# Substitutions in a nanobody designed against a PqqD family protein

## The starting design

The starting design was a 126-residue nanobody modelled against a PqqD family protein from Prevotellaceae.

Target: MKTKKDFSLKEVCGEFILIAEGKNNIDFSNIISMNESSALLWREIEGKEFTEETLRDILLEHYEVEPEDALADVQKLIHVWKNSHLIEE

Starting nanobody: QVQLVESGGGPVEAGGSLRLSCAASGRTSGIYLMAWFRQAPGKEREFLSVLINGGTVISIADSVKGRFTMSRDPAKITVYLQMNGLKPEDTAVYYCAATAERPDGGRYRLEDIKDWGQGTQVTVSS

A model of the two together, with the target as the first chain:
């Protein structure tokens, strides 16, 4: 899996926002909020090939979580990112 | 519950200016985004601009870029839309919207916005 190129992650007043770049006006649906851990994951793998295990290992490195819980969270996150068209195969 | 009240609409001549206000009241502590939309007769609602409630404008529609500016009052949960160089095509009902939703990794959908103002009419005559 790989992140699409036309998004930029921005930090604004402690909030993390992913925005489509390089285009005319964005529609309201082109604004994606991210929590701190999701923003961390996005920044680590932006523009790179990654797998579920890639994201799981990043979570395990930065948070005190069990591997099976981290993998489950990553699988949910990947599902959301696919449905939001943020990533490609 | 959040209540949004728009004001500042009305008739204006082409080339003129208006400043719209949207005051938020009620349970405003959770508001994350505030946005301006408009709806012209017979058309779908059009997104214009959005800011994070911390005060940063994060987008404005190309159709109004350079003419419209969104801002907020730092002391209140009130946002503004400064409209300059108005054209007859800008005739519409202008709506303020707010959301407390922060869908992690999810896209915002128009139907998920629950807090809307009643709208203020802007009519631009030539």

Residues are numbered sequentially along each chain, not by an antibody scheme. All structures and binding outcomes here were computed, and none was measured experimentally.

The binder's CDR3 ran along the target's Ile31–Ser33 strand, with hydrogen bonds extending to target Asn35, Ser38 and Ser84. Binder Leu33, Phe37, Phe47, Tyr108 and Ile113 surrounded target Phe28, while CDR2 covered target Val12, Ile17 and Ile31. This was the first working design.

## CDR2 and the tip of CDR3

The combination Y32S, I52N and D104E was predicted to reduce binding sharply. No reliable complex emerged. Binder Tyr32 and Ile52 had covered target Ile17, and Asp104 had hydrogen-bonded to target Asn35 and Ser38. Reduced nonpolar cover or an overlong carboxylate could have been responsible.

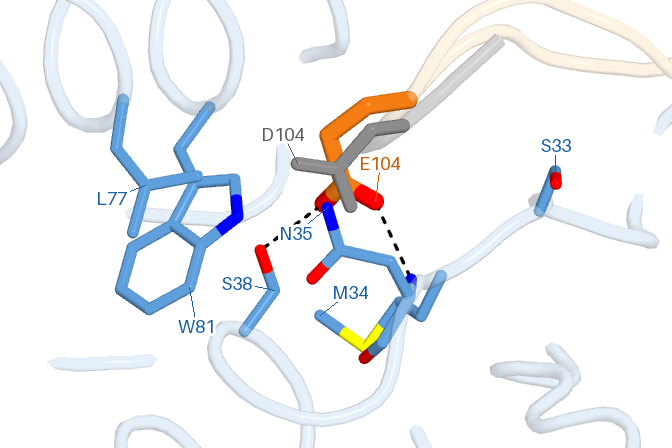
D104E near target Asn35 and Ser38, with the old side chain gray, the new one orange and target residues blue. The close-ups each come from a single predicted structure, whose polar contacts are dashed; the text counts only contacts that most of the models share.

The binder bearing D104P was expected to engage the target far less tightly than the working design. The model could not place it with confidence. Proline cannot reproduce aspartate's side-chain hydrogen bonds to target Asn35 and Ser38, and it also constrains the backbone.

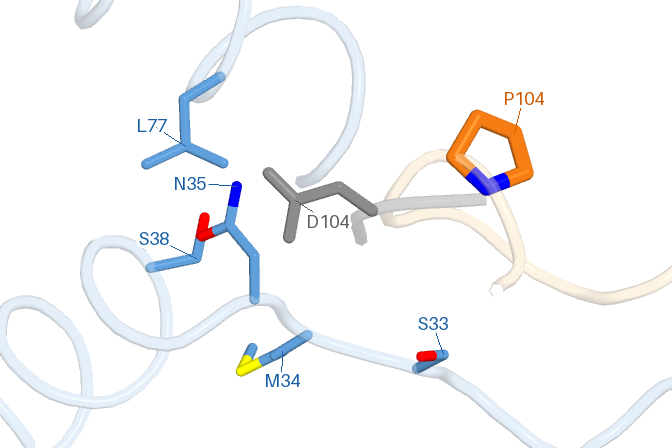
D104P near target Ser33, Asn35 and Ser38.

G54E, placed in the working design, left predicted binding about where it was. The glutamate rested against target Cys13, which glycine had only grazed, but contacts with target Asn24 and Ser33 lapsed elsewhere, perhaps offsetting any gain. It was not retained.

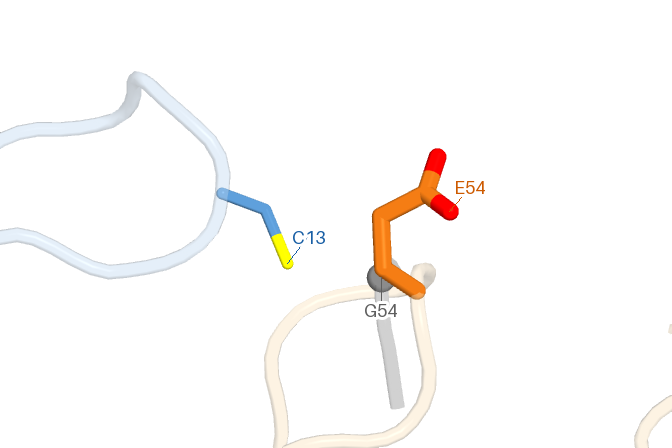
G54E beside target Cys13.

The variant with I52P, D104S and G105R was classed as strongly affinity-reducing in the prediction. Its orientation was uncertain. Binder Gly105 had made backbone hydrogen bonds to target Ser33 and Ser84, where arginine may not fit, although proline in CDR2 and the loss of the Asp104 carboxylate were also plausible causes.

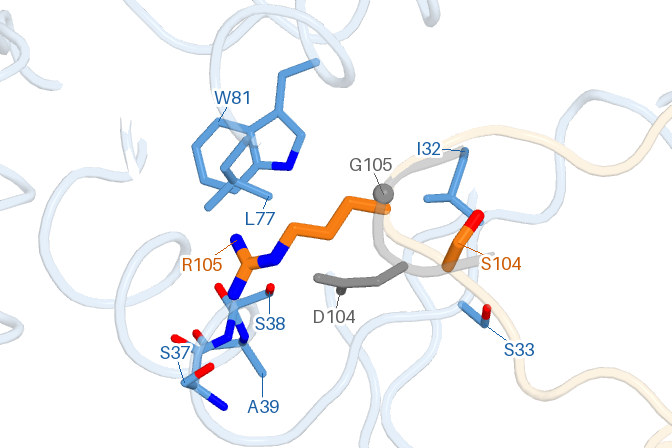
G105R and D104S, laid onto the earlier design's pose, near target Ser33, Ser38 and Trp81.

## CDR3 along target Phe28 and Ser33

For the L110Q variant, predicted binding strength grew. Leucine had made no consistent target contact, and glutamine only brushed target Phe28, while binder Tyr32 lost touch with target Ser33 and Arg107 lost its bond to target Asn30. These contacts did not explain the gain. The variant became the working design.

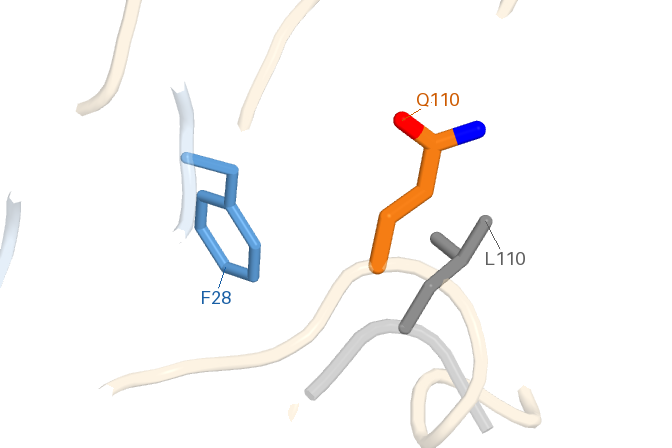
L110Q beside target Phe28.

With I52V, R102M and R109N, the binder was predicted to hold the target more firmly. Val52 still touched target Val12 but not Glu15, and Asn109 remained peripheral. Met102 gave up a salt bridge to target Glu15 and bonded through its backbone to target Ser33, as did binder Gly106; binder Tyr108 added a side-chain bond there. Better strand pairing may have outweighed the new proximity of binder Glu101 to the like-charged target Glu15. All three substitutions were carried forward.

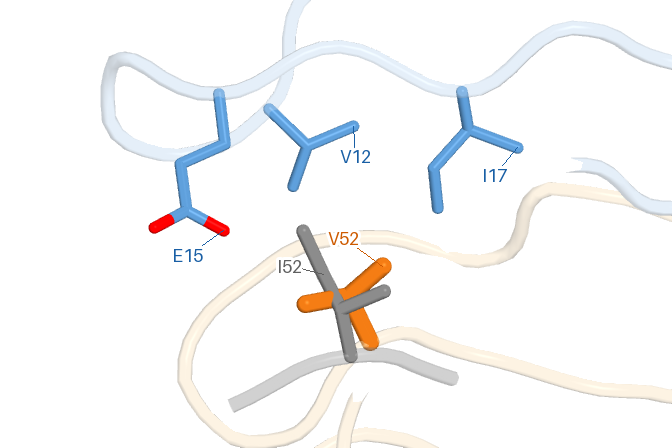
I52V near target Val12, Glu15 and Ile17.

For G105R, G106S and Y108L together, the prediction was a severe loss of binding. No dependable arrangement was found. Both glycines had paired with the backbone of target Ser33, and Tyr108 had lain across target Phe28 and Ile31–Ser33. All three changes fell in this closely fitted segment, so none could be singled out.

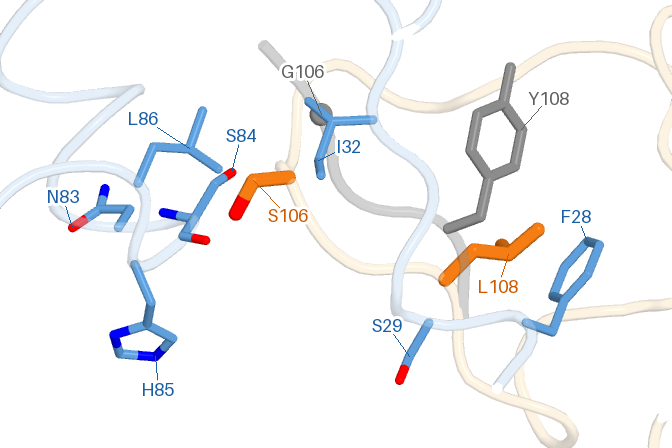
Y108L and G106S, laid onto the earlier design's pose, near target Phe28, Ile32 and Ser84.

## The surface around target Ile17, Ile31 and Asn35

The binder bearing Y32A, I58V and S59R engaged the target less tightly than the working design in the model. Arg59 reached target Ile19 and bonded to the backbones of target Ala20 and Asn25. However, Ala32 no longer reached target Ile17, and Val58 kept its nonpolar contacts but lacked the backbone bond to target Lys10. New contacts at the rim apparently did not compensate for the losses.

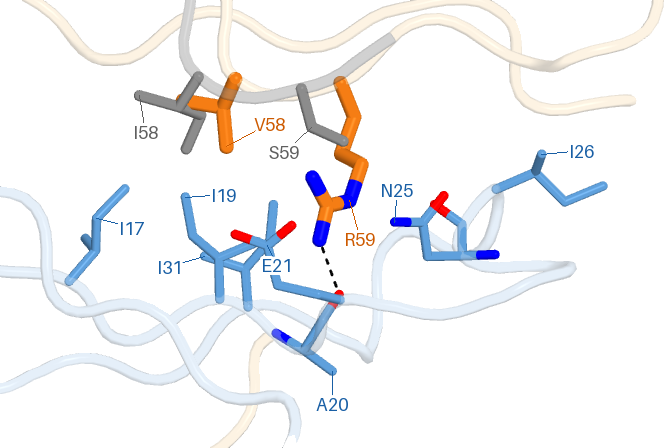
I58V and S59R near target Ile17, Ile19, Ala20 and Asn25.

Introducing I58L, R107Y and Y108F shifted predicted binding very unfavorably. The complex could not be modelled reliably. Binder Arg107 had donated hydrogen bonds to the backbones of target Ser29 and Ser84, an arrangement tyrosine would struggle to copy. The variant also removed the Tyr108 hydroxyl and altered the branching against target Ile17 and Ile19.

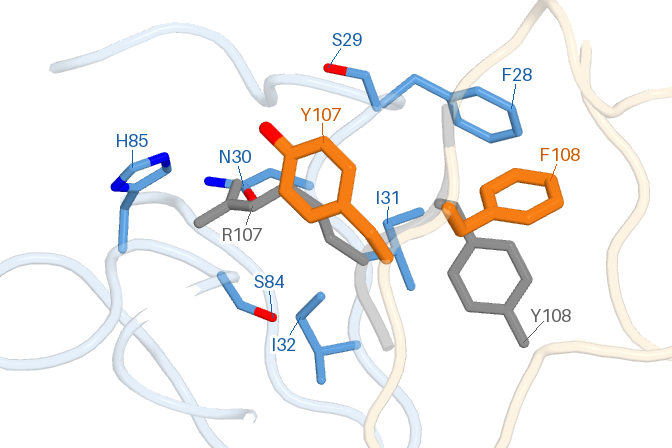
R107Y and Y108F near target Phe28, Ser29, Ile31 and Ser84.

The Y32V, V52I and Y108F variant was computed to be strongly affinity-reducing. It had no well-defined placement. Valine shortened the side chain facing target Ile17, isoleucine restored the original residue beside target Val12, and phenylalanine lacked the hydroxyl directed at target Ser33. Their effects were not separable here.

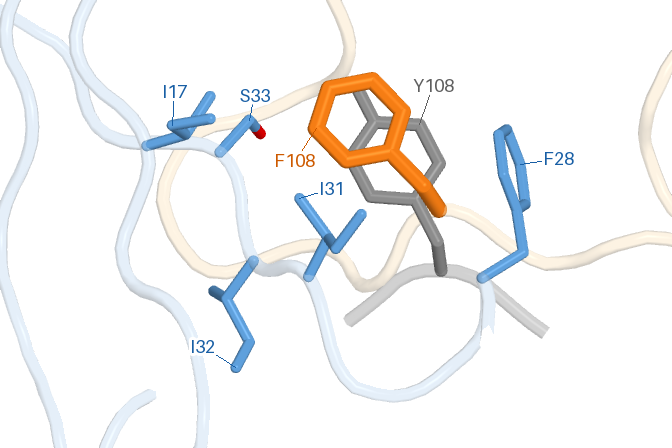
Y108F near target Phe28, Ile31 and Ser33.

For D104P, now in the updated working design, predicted binding strength shrank. This time the complex held, with proline against target Asn35, but the hydrogen bonds to that residue's backbone and to target Ser38 were gone. Losses in both backgrounds suggested that this site favored a hydrogen-bonding side chain.

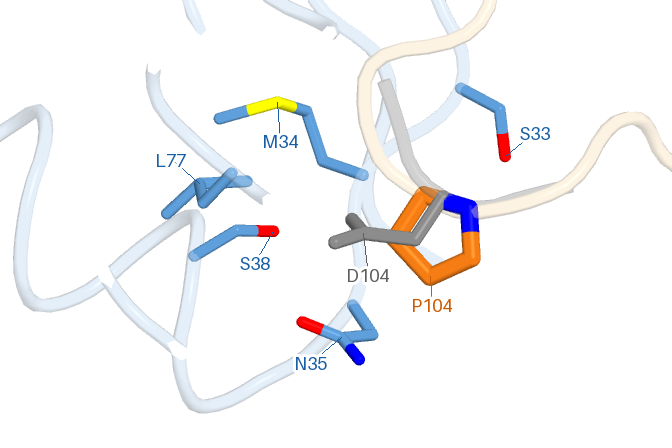
D104P near target Met34, Asn35 and Ser38.

With Y32D, A35L and Y108F, the binder was predicted to hold the target much less firmly. No convincing complex formed. Asp32 would bring charge toward target Ile17, and Leu35 might crowd target Phe28, which alanine had only skimmed. Either could have compounded the change at binder position 108.

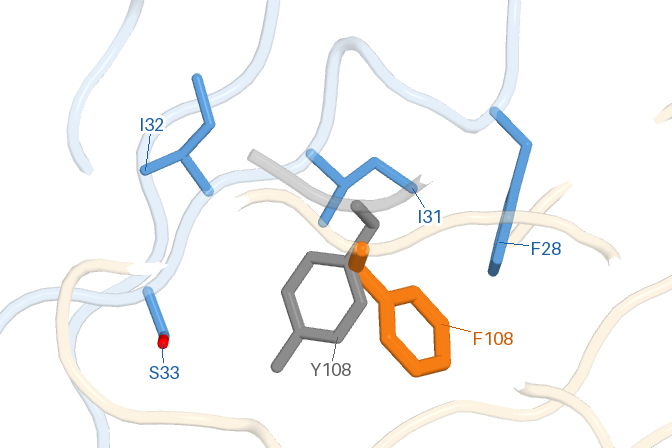
Y108F near target Phe28 and Ile31–Ser33.

The predicted verdict on Y32P, R107H and Y108F was greatly reduced binding. The binder's position was again unresolved. Histidine probably could not span the backbones of target Ser29 and Ser84 as arginine had, and proline might distort CDR1, but the recurring Y108F confounded both explanations.

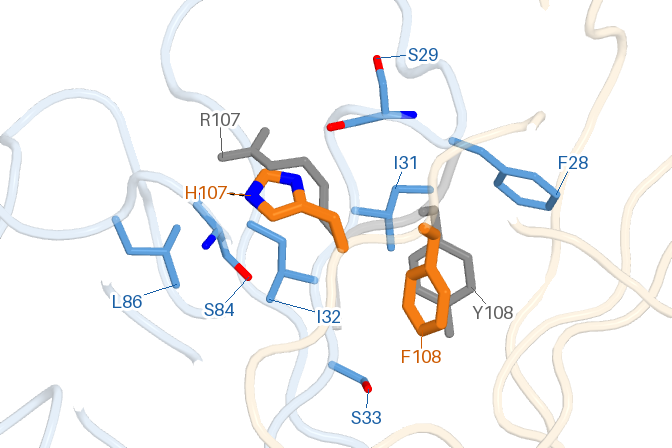
R107H and Y108F near target Phe28, Ser29, Ser33 and Ser84.

## Loop positions facing target Val12 and Ser33

The binder bearing P103L was expected to engage the target far less tightly than the working design. Leucine gained a backbone hydrogen bond to target Ser33, which proline had scarcely contacted, while binder Tyr32 left target Ile17 and Val52 left target Val12. Proline may have served mainly to hold CDR3 in shape.

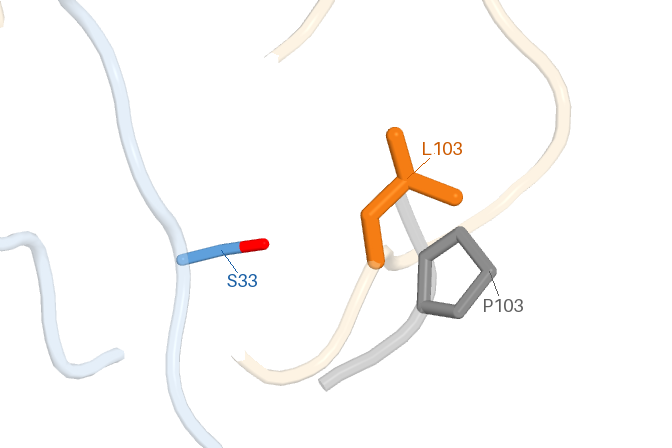
P103L beside target Ser33.

G55F, placed in the working design, shifted predicted binding strongly for the worse. Glycine had sat lightly against target Val12 and Cys13, whereas phenylalanine found no stable partner. Binder Tyr32 lost target Ile17, and Tyr108 lost its bond to target Ser33. The CDR2 turn may have needed glycine's backbone freedom.

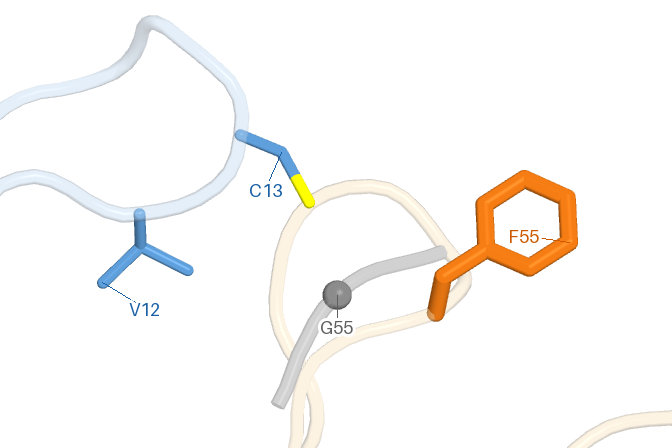
G55F near target Val12 and Cys13.

Y108F alone was classed as strongly affinity-reducing by the prediction. The ring stayed against target Phe28, Ile31 and Ser33, but the side-chain hydrogen bond to Ser33 and the contact with target Ile32 disappeared. The penalty was large for so modest a change in contacts, and it could account for much of the loss in earlier combinations containing Y108F.

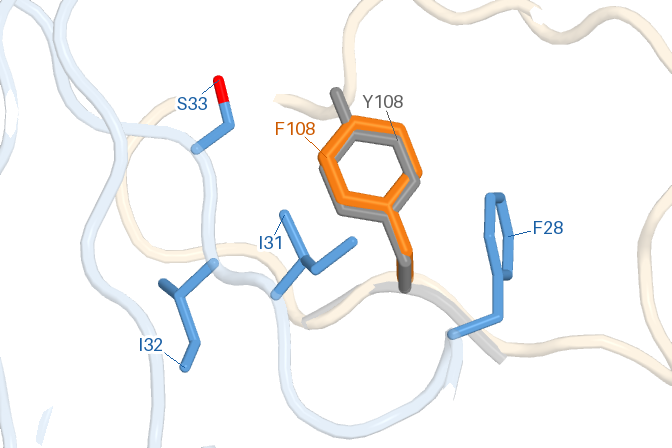
Y108F against target Phe28, Ile31, Ile32 and Ser33.

For the V52I variant, predicted binding strength was essentially unchanged. Isoleucine extended the contact from target Val12 to Glu15 and Ile17 without evident benefit, and it was not retained. This suggested that the earlier gain accompanying I52V had owed more to R102M, R109N or both.

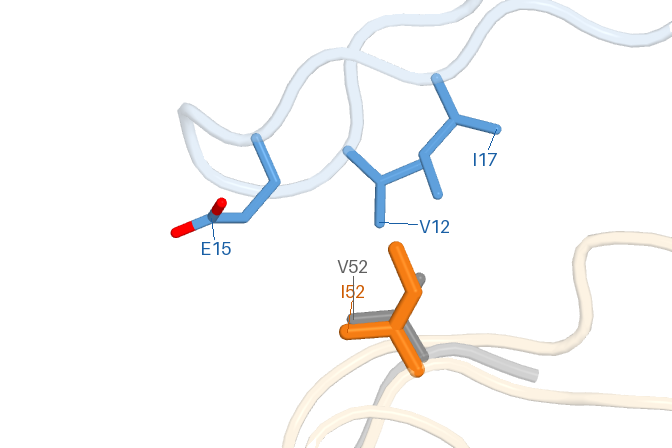
V52I near target Val12, Glu15 and Ile17.

With V52I, S59Q and G106T, the binder was predicted to hold the target more firmly. Gln59 reached target Ile19, whereas serine had only grazed target Ile26, and Thr106 preserved the backbone pairing with target Ser33. Since V52I alone had been neutral, the other two substitutions probably contributed. Binder Tyr108 lost its side-chain bond to target Ser33 here too, so that bond alone could not explain the preference for tyrosine. All three substitutions were kept.

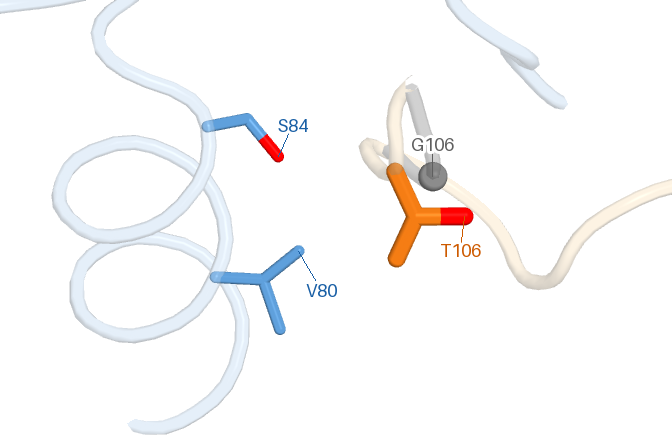
G106T near target Val80 and Ser84.

## The final interface

This last variant was the best overall, with a confidently modelled interface and far stronger predicted binding than the starting design. It carried S59Q, R102M, G106T, R109N and L110Q, with Ile52 restored.

Final nanobody: QVQLVESGGGPVEAGGSLRLSCAASGRTSGIYLMAWFRQAPGKEREFLSVLINGGTVIQIADSVKGRFTMSRDPAKITVYLQMNGLKPEDTAVYYCAATAEMPDGTRYNQEDIKDWGQGTQVTVSS

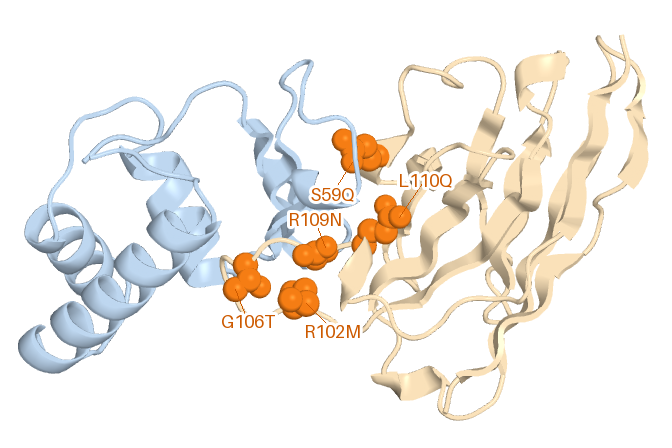
The final complex, with the target pale blue, the binder pale orange and side chains that differ from the start as orange spheres.

The predictions favored a CDR3 paired with the target's Ile31–Ser33 strand, with tyrosine at binder position 108, proline at 103 and aspartate at 104 to bond with target Asn35 and Ser38. Binder Gly105 and Arg107 bonded to target Ser84, although their replacements were examined only in combinations. The salt bridge from binder position 102 to target Glu15 was dispensable.

Target Phe28 remained enclosed by aromatic and aliphatic side chains, with glutamine preferred to leucine at neighboring binder position 110. Target Val12 accepted either valine or isoleucine at binder position 52, while binder Ile58 and Gln59 covered target Ile17 and Ile19. Binder Tyr32 faced target Glu15, and every combination replacing it fared worse.

The predictions argued against removing the hydroxyl of binder Tyr108, placing proline at 104, or putting bulky hydrophobic residues in place of Gly55 or Pro103. They favored preserving the shape and backbone pairing of the loops over simply adding contacts.